Target, an RNA polymerase sigma-70 region 4 domain-containing protein from Lachnospiraceae: MKVSSYMKAQRYLGSPHSIKREIAQLQESKQYFLERASSITVPVDRIKVQTSTTADMVGDGVTNARSLDEEIDRLYSVLWKRENNIMKMIRHMHDVNYMQVLFKVYIQGKTIKQASQEMGRSYNFVLDVHKKALAEFDKRYSSFLHGKKKEVEENEIL

Starting design, a 66-residue minibinder: DEELEEILKEISNSKNSKEAYAAYLKFKEVMAKFPVSREAKKYYRRLDEVMSNFFKRLAEEEEEEE

Folding the sequences together gives this model.
């Protein structure tokens, strides 16, 4: 078995983390626009005089922050839908150990060490199970992961 | 479990996806305490229904405002 045979499975299972990171970046951008708008109206250059252009910049900052709110909310809906689909896919795997490890790592956000402690198993056992679980996930959902279908079929996730 | 039903109600009553996702995180945290079981499958199916209805409601509200 090739080492890279489950890379698409790992990337898909980790995609909620990537979406969360994108949301965090947009939230930082929103805060930046709001802080600039506030800074322009309160702490200005000691030499410069405020003008009507300053009022336009405050309005632009608020408008940009509102536009980011809409995109952030859209990303939350994508995130929720993605996590739900991943949960369904994990629940339909046949091996209980595979299901538990994938759920703990990718849905609950736990490390291999944390998962091993919770399962009462050695780190190396859980590490091995994780690898095998990724391989089985990739095999079971191969058509979806390799772009042959838009969605997982109902009979695959019941 | 009464806690899970309360959380599902919170998700259903959310005004936007950010609020719904925050409530969903509470659902996830509670479900993490239970072993994978047939009973847990029932609550995940309820979550699916709540999520589907939530997005349907938001789409209908958006159309009515236009």
């Amino acid at each position: 078995m090739k080492v890279s045979s489950y890379m698409k499975a790992q990337r898909y299972l980790g995609s909620p983390h990537s979406i969360k990171r994108e949301i965090a970046q947009l939230q930082e951008s929103k805060q930046y626009f709001l802080e600039r708008a506030s800074s322009i109206t309160v702490p200005v250059d000691r030499i410069k005089v405020q003008t009507s252009t300053t009022a336009d910049m405050v309005g632009d900052g608020v408008t940009n922050a509102r536009s980011l709110d809409e995109e952030i909310d859209r990303l939350y809906s994508v995130l929720w839908k993605r996590e739900n689909n991943i949960m369904k896919m994990i629940r339909h795997m046949h091996d209980v150990n595979y299901m538990q490890v994938l759920f703990k790592v990718y849905i609950q956000g736990k490390t291999i060490k944390q998962a091993s402690q919770e399962m009462g198993r050695s780190y190396n056992f859980v590490l091995d199970v994780h690898k095998k679980a990724l391989a089985e996930f990739d095999k079971r959902y191969s058509s979806f992961l390799h772009g042959k279908k838009k969605e997982v079929e109902e009979n695959e996730i019941l | 479990d009464e806690e899970l039903e309360e959380i599902l109600k919170e998700i259903s009553n959310s005004k936007n996806s950010k609020e719904a996702y925050a409530a969903y995180l509470k659902f996830k945290e509670v479900m993490a305490k239970f072993p994978v079981s047939r009973e847990a499958k029932k609550y995940y199916r309820r979550l699916d229904e709540v999520m589907s209805n939530f997005f349907k409601r938001l789409a209908e509200e958006e159309e009515e405002e236009e």

The site is mostly helical. On the target, Tyr76, Trp80, Met87 and Phe103 offer hydrophobic surface among acidic Asp73 and Glu83 and basic Lys88 and Arg91. The binder meets it mainly with helices 2 and 3.

All structures and binding outcomes here come from computation, not experiment. Each candidate is built from, and compared with, the best design so far.

## Candidate 1

What does I11R+K18L+Y21F do, in helices 1 and 2?

Result: It is expected to hurt badly, and no reliable binding arrangement emerges. Binder Ile11 and Lys18 originally rest on target Trp80 and Tyr76, respectively, while binder Tyr21 hydrogen-bonds to target Glu83. Losing that hydroxyl or placing a charge beside the tryptophan could be responsible.

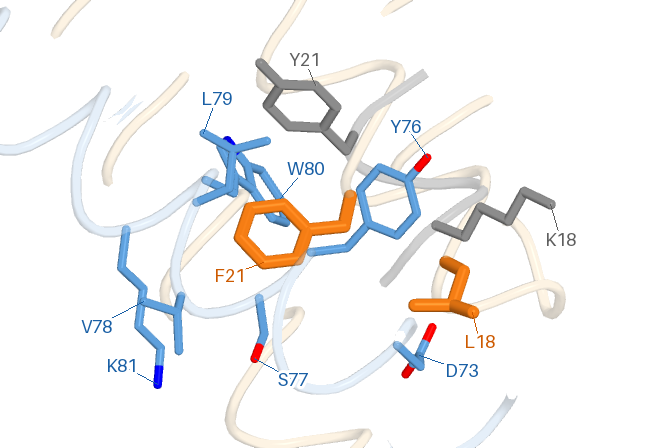
Y21F and K18L laid onto the earlier pose, with old side chains gray, new ones orange and target residues, including Asp73, Tyr76 and Trp80, blue. Throughout, dashed lines are the polar contacts of just the one model drawn; the text follows the consensus of the predictions, so the two can differ.

## Candidate 2

How does Y24F+M51L+F55Q fare, in helices 2 and 3?

Result: This set is expected to hurt greatly. Binder position 24 loses its hydrogen bond to target Glu83 and, along with binder Ile11 and Ala20, its contact with target Trp80. The new Leu51 gives up target Lys81, and Gln55 gives up target Ser77. Poorer coverage of the tryptophan is a plausible cause.

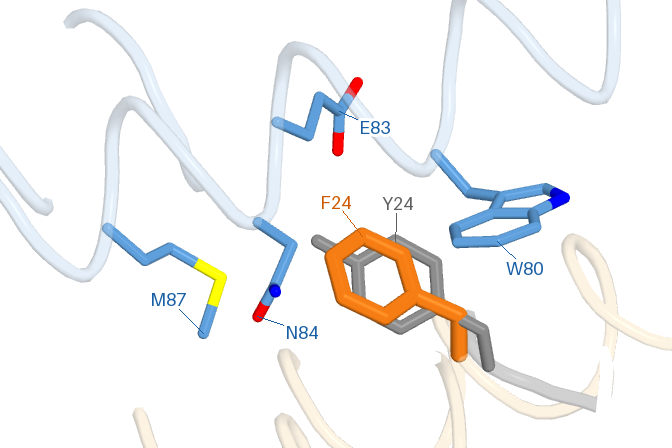
Y24F beside target Trp80, Glu83, Asn84 and Met87.

## Candidate 3

What about K18R, early in helix 2?

Result: Little change is expected. Arginine still lies against target Tyr76 and gains a salt bridge to target Asp69, but it approaches the target's positive Lys30 and loses a backbone hydrogen bond to target Asp73. These effects may cancel, and the mutation is not kept.

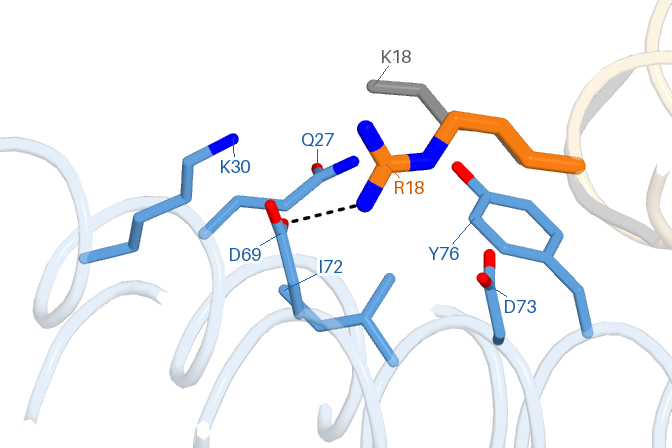
K18R with target Lys30, Asp69, Asp73 and Tyr76.

## Candidate 4

What follows from I11V+Y24H?

Result: The pair is expected to be neutral and is set aside. The smaller Val11 still reaches target Trp80. Binder His24 keeps the hydrogen bond to target Glu83 and adds one to Trp80, suggesting that another polar ring can stand in for tyrosine.

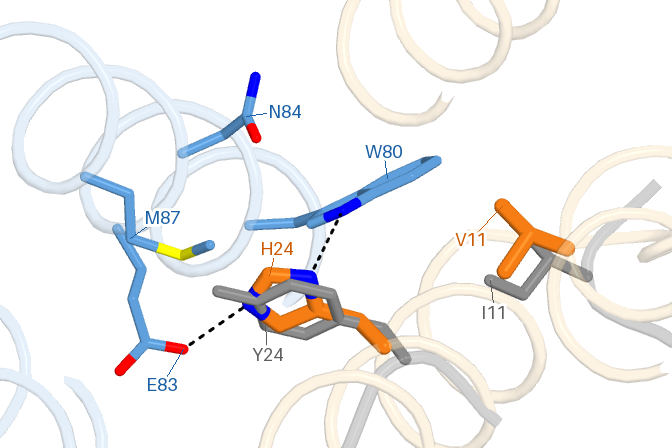
Y24H and I11V near target Trp80, Glu83 and Met87.

## Candidate 5

How does I11F+K28F+V36Y compare?

Result: It is expected to hurt severely, and the binder shifts. Its Phe11 still meets target Trp80, but Phe28, in helix 2, trades a salt bridge with target Glu83 and a hydrogen bond to the target's Ile107 backbone for hydrophobic contacts. In the binder's loop, Tyr36 leaves target Met99 for the stretch around His94. The added bulk apparently cannot replace the lysine's polar anchoring.

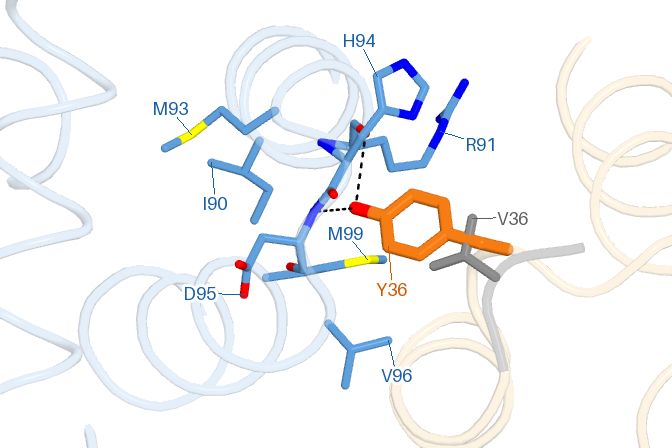
V36Y near target Arg91, His94 and Asp95, with the old binder laid onto the new pose.

## Candidate 6

What is the effect of A40S, in helix 3?

Result: A40S is expected to help and is carried forward. Neither alanine nor serine holds a lasting contact with the target at this stage, so the contacts do not explain the gain.

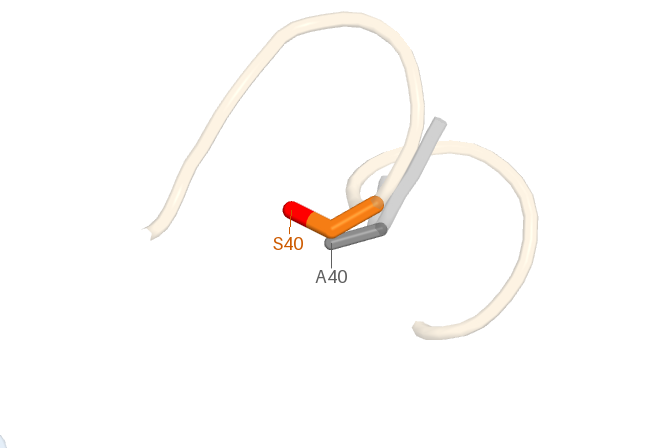
A40S, with no target residue close enough to draw.

## Candidate 7

What does Y24F+Y44I+F55M do?

Result: No real difference is expected, so it is not adopted. Binder Phe24 cannot hydrogen-bond to target Glu83 but this time stays on target Trp80. In helix 3, Ile44 exchanges target Met87, Arg91 and Phe103 for Lys88, while the binder's flexible Met55 preserves phenylalanine's contacts. Y24F alone therefore seems unlikely to explain candidate 2.

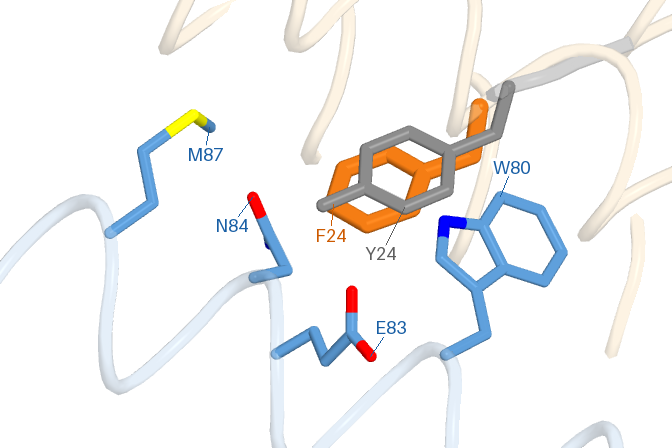
Y24F among target Trp80, Glu83, Asn84 and Met87.

## Candidate 8

How does S17V+Y24I+F55H fare?

Result: The combination is expected to hurt badly, and the binder cannot be placed with confidence. Beforehand, its Ser17 sits against target Asp73, Tyr76 and Ser77, while its Tyr24 and Phe55 both touch target Trp80. Disturbing these neighboring patches together may be too much, though no single mutation can be blamed.

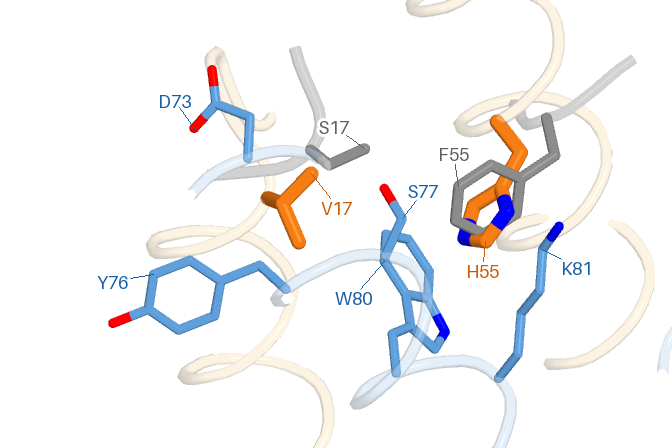
S17V and F55H with target Asp73, Ser77 and Trp80.

## Candidate 9

What happens with L25K+K28G, in helix 2?

Result: The pair is expected to help and joins A40S in the best design so far. Whereas binder Leu25 has no stable partner, Lys25 takes over from Lys28, forming the salt bridge to target Glu83 and the hydrogen bond to the target's Ile107 backbone. Binder Gly28 only grazes target Phe103, and binder Tyr24 moves its hydrogen bond from target Glu83 to the Asn84 backbone. The lysine may reach its partners more comfortably from one helical turn earlier.

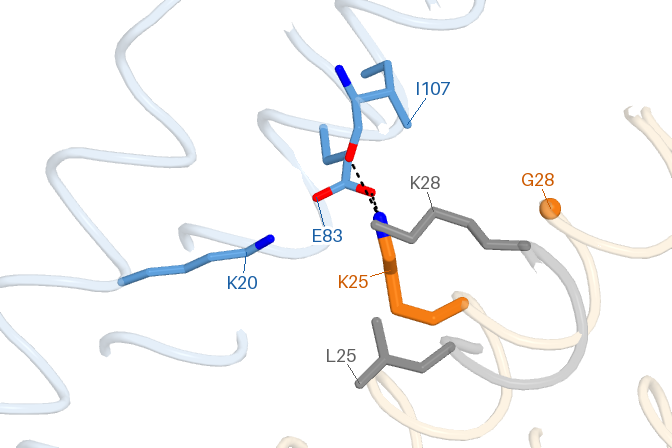
K28G and L25K with target Lys20, Glu83 and Ile107.

## Candidate 10

What comes of A32G+Y44T, in helices 2 and 3?

Result: These mutations are expected to hurt. Without its methyl group, binder position 32 nearly loses target Phe103, and the shorter Thr44 meets target Lys88 instead of Arg91. Reduced packing or weaker helices may outweigh new hydrogen bonds elsewhere, such as binder Ser40 to target Arg91.

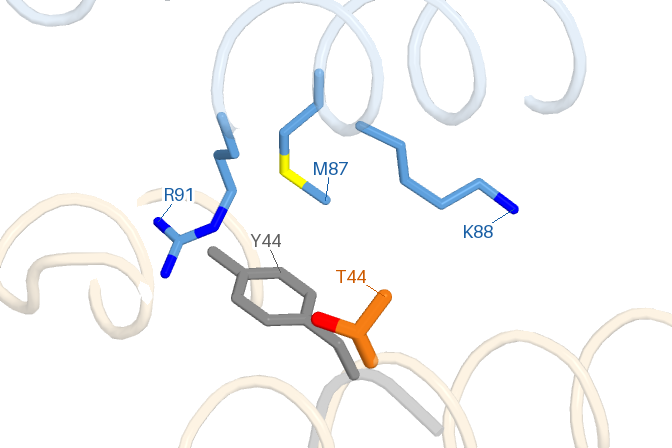
Y44T beside target Met87, Lys88 and Arg91.

## Candidate 11

How does K18R behave in this background?

Result: Again it is expected to be neutral and is left out. Arginine retains target Tyr76 and loses the backbone bond to target Asp73, now without a salt bridge. Either long, basic side chain seems adequate.

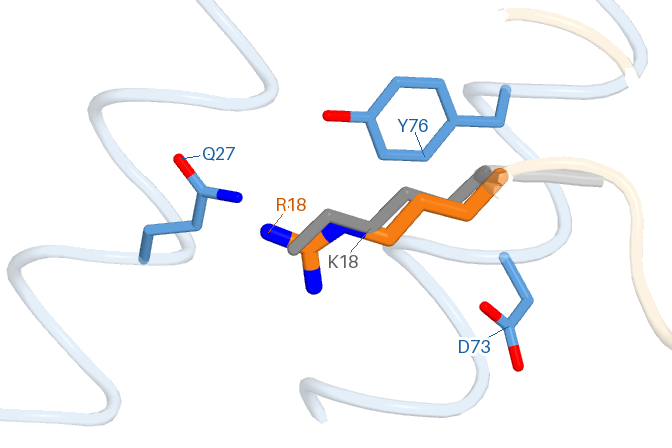
K18R near target Gln27, Asp73 and Tyr76.

## Candidate 12

What about K18F+D48L, in helices 2 and 3?

Result: Together they are expected to hurt greatly. The binder moves, taking its Phe18 to target Arg91 and His92 and its Leu48 to target Phe103 and Gln108. The salt bridge from binder Asp48 to target Lys88 disappears. The original charges may help set the binder's orientation.

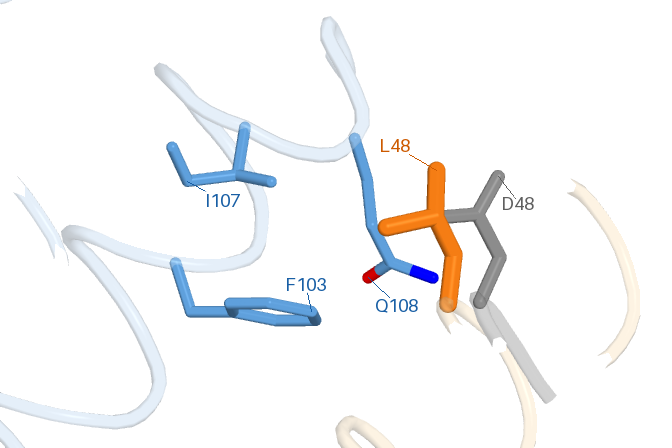
D48L near target Phe103, Ile107 and Gln108, with the old binder laid onto the new pose.

## Candidate 13

What does S17N do, early in helix 2?

Result: S17N is expected to hurt. Asparagine adds hydrogen bonding to target Asp73 but loses serine's bond to target Ser77. The small hydroxyl probably fits this spot better, so extra hydrogen bonds need not improve a design.

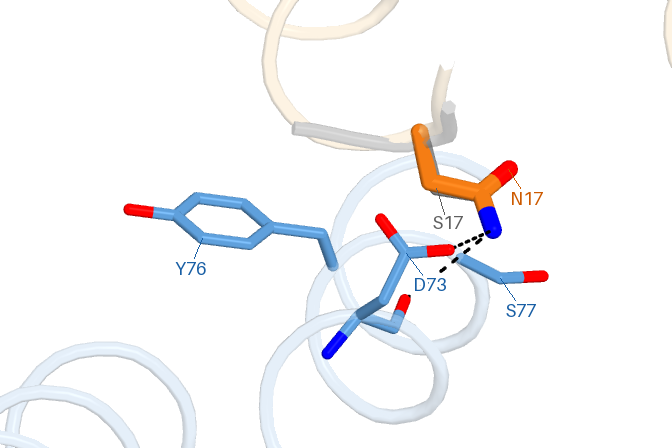
S17N with target Asp73, Tyr76 and Ser77.

## Candidate 14

How does E29R+V36A+F55L compare?

Result: It is expected to hurt substantially. Binder positions 29 and 36 lose faint contacts with target Gln108 and Met99. The new Leu55 keeps target Lys81 but no longer reaches Ser77 or Trp80, and binder Ser17 and Lys18 lose hydrogen bonds. Uncovering the tryptophan is a likely contributor.

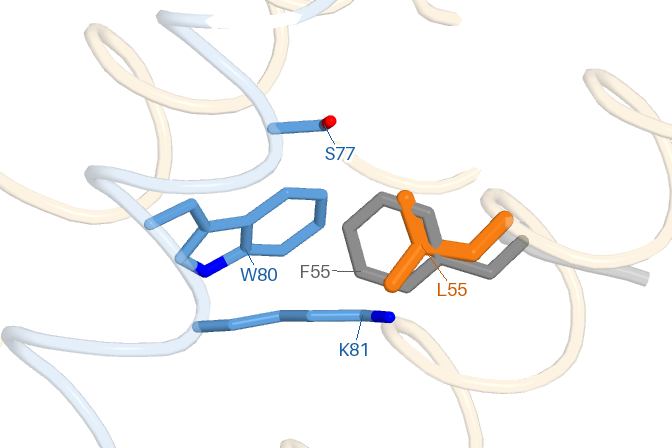
F55L beside target Ser77, Trp80 and Lys81.

## Candidate 15

What follows from S37G+Y44F+F54H, in the loop and helix 3?

Result: This set is expected to help and is kept. Binder Tyr44 by now touches only target Arg91, whereas Phe44 lies against target Met87, Lys88 and Arg91, whose long side chains plausibly suit a nonpolar ring. Binder His54 stays on target Trp80, and position 37 remains without a steady partner. The mutations arrive together, so none earns sole credit.

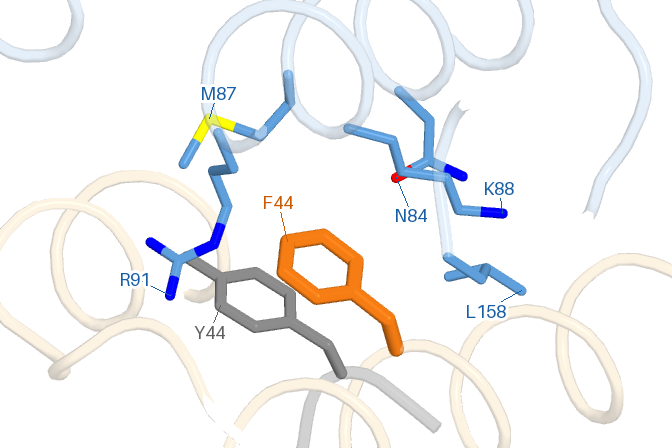
Y44F among target Met87, Lys88, Arg91 and Leu158.

## Candidate 16

What is the effect of S17N+A32M?

Result: Binding is expected to stay about the same, and neither is retained. Binder Met32 extends beyond target Phe103 to Met87, Ile90, Arg91 and Met99, while binder Asn17 again loses the bond to target Ser77. Better packing may offset the asparagine's cost, but A32M is untested alone.

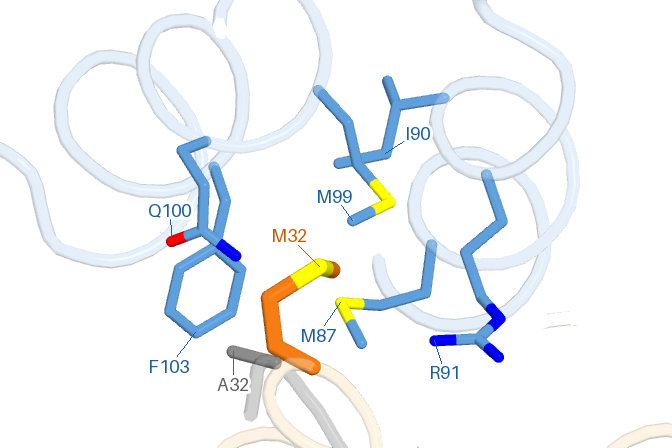
A32M with target Met87, Ile90, Met99 and Phe103.

## Candidate 17

How does K25F fare?

Result: This single mutation is expected to hurt severely, leaving no dependable model of the complex. Phenylalanine can form neither the salt bridge to target Glu83 nor the side-chain hydrogen bond to target Ile107. With binder Lys28 already gone, probably nothing replaces those links.

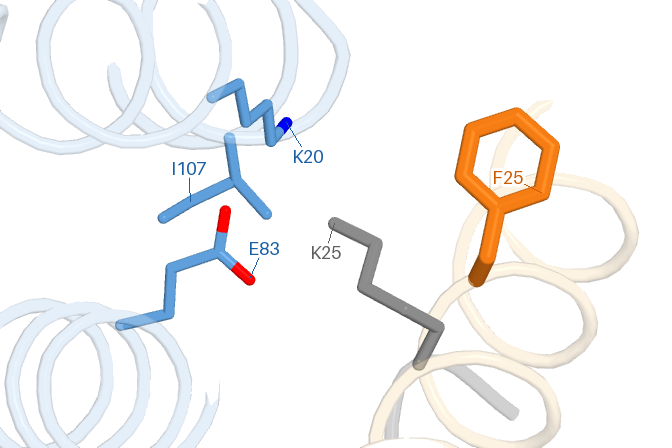
K25F with target Lys20, Glu83 and Ile107.

## The best design

The best design overall is candidate 15, carrying L25K+K28G+S37G+A40S+Y44F+F54H. Relative to the start, these mutations are expected to help greatly, and the interface is predicted with confidence.

Its sequence: DEELEEILKEISNSKNSKEAYAAYKKFGEVMAKFPVGRESKKYFRRLDEVMSNHFKRLAEEEEEEE

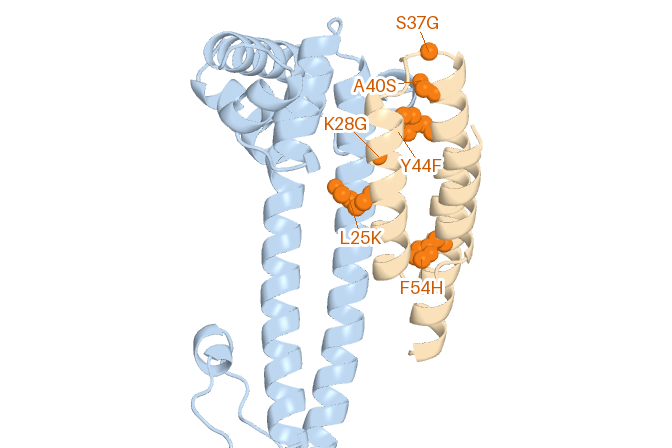
The whole final complex, with the target pale blue, the binder pale orange and side chains that differ from the start as orange spheres.

## What this target wants

The predictions favor surrounding target Trp80 with rings and hydrophobic side chains, here binder Ile11, Ala20, Tyr21, Tyr24, Met51, His54 and Phe55. Valine at 11, histidine or phenylalanine at 24 and methionine at 55 appear tolerated.

They also favor polar anchors: binder Lys25 for target Glu83, a small Ser17 for target Asp73 and Ser77, and probably binder Asp48 for target Lys88. Binder position 18 accepts lysine or arginine. Target Arg91 is met by the binder's Phe44 ring, Ser40 hydroxyl and loop backbone.

The clearest changes to avoid are phenylalanine at binder position 25 and asparagine alone at 17. Evidence from combined mutations also argues against uncovering target Trp80, shrinking binder positions 32 and 44 together, and trading salt bridges for hydrophobic bulk.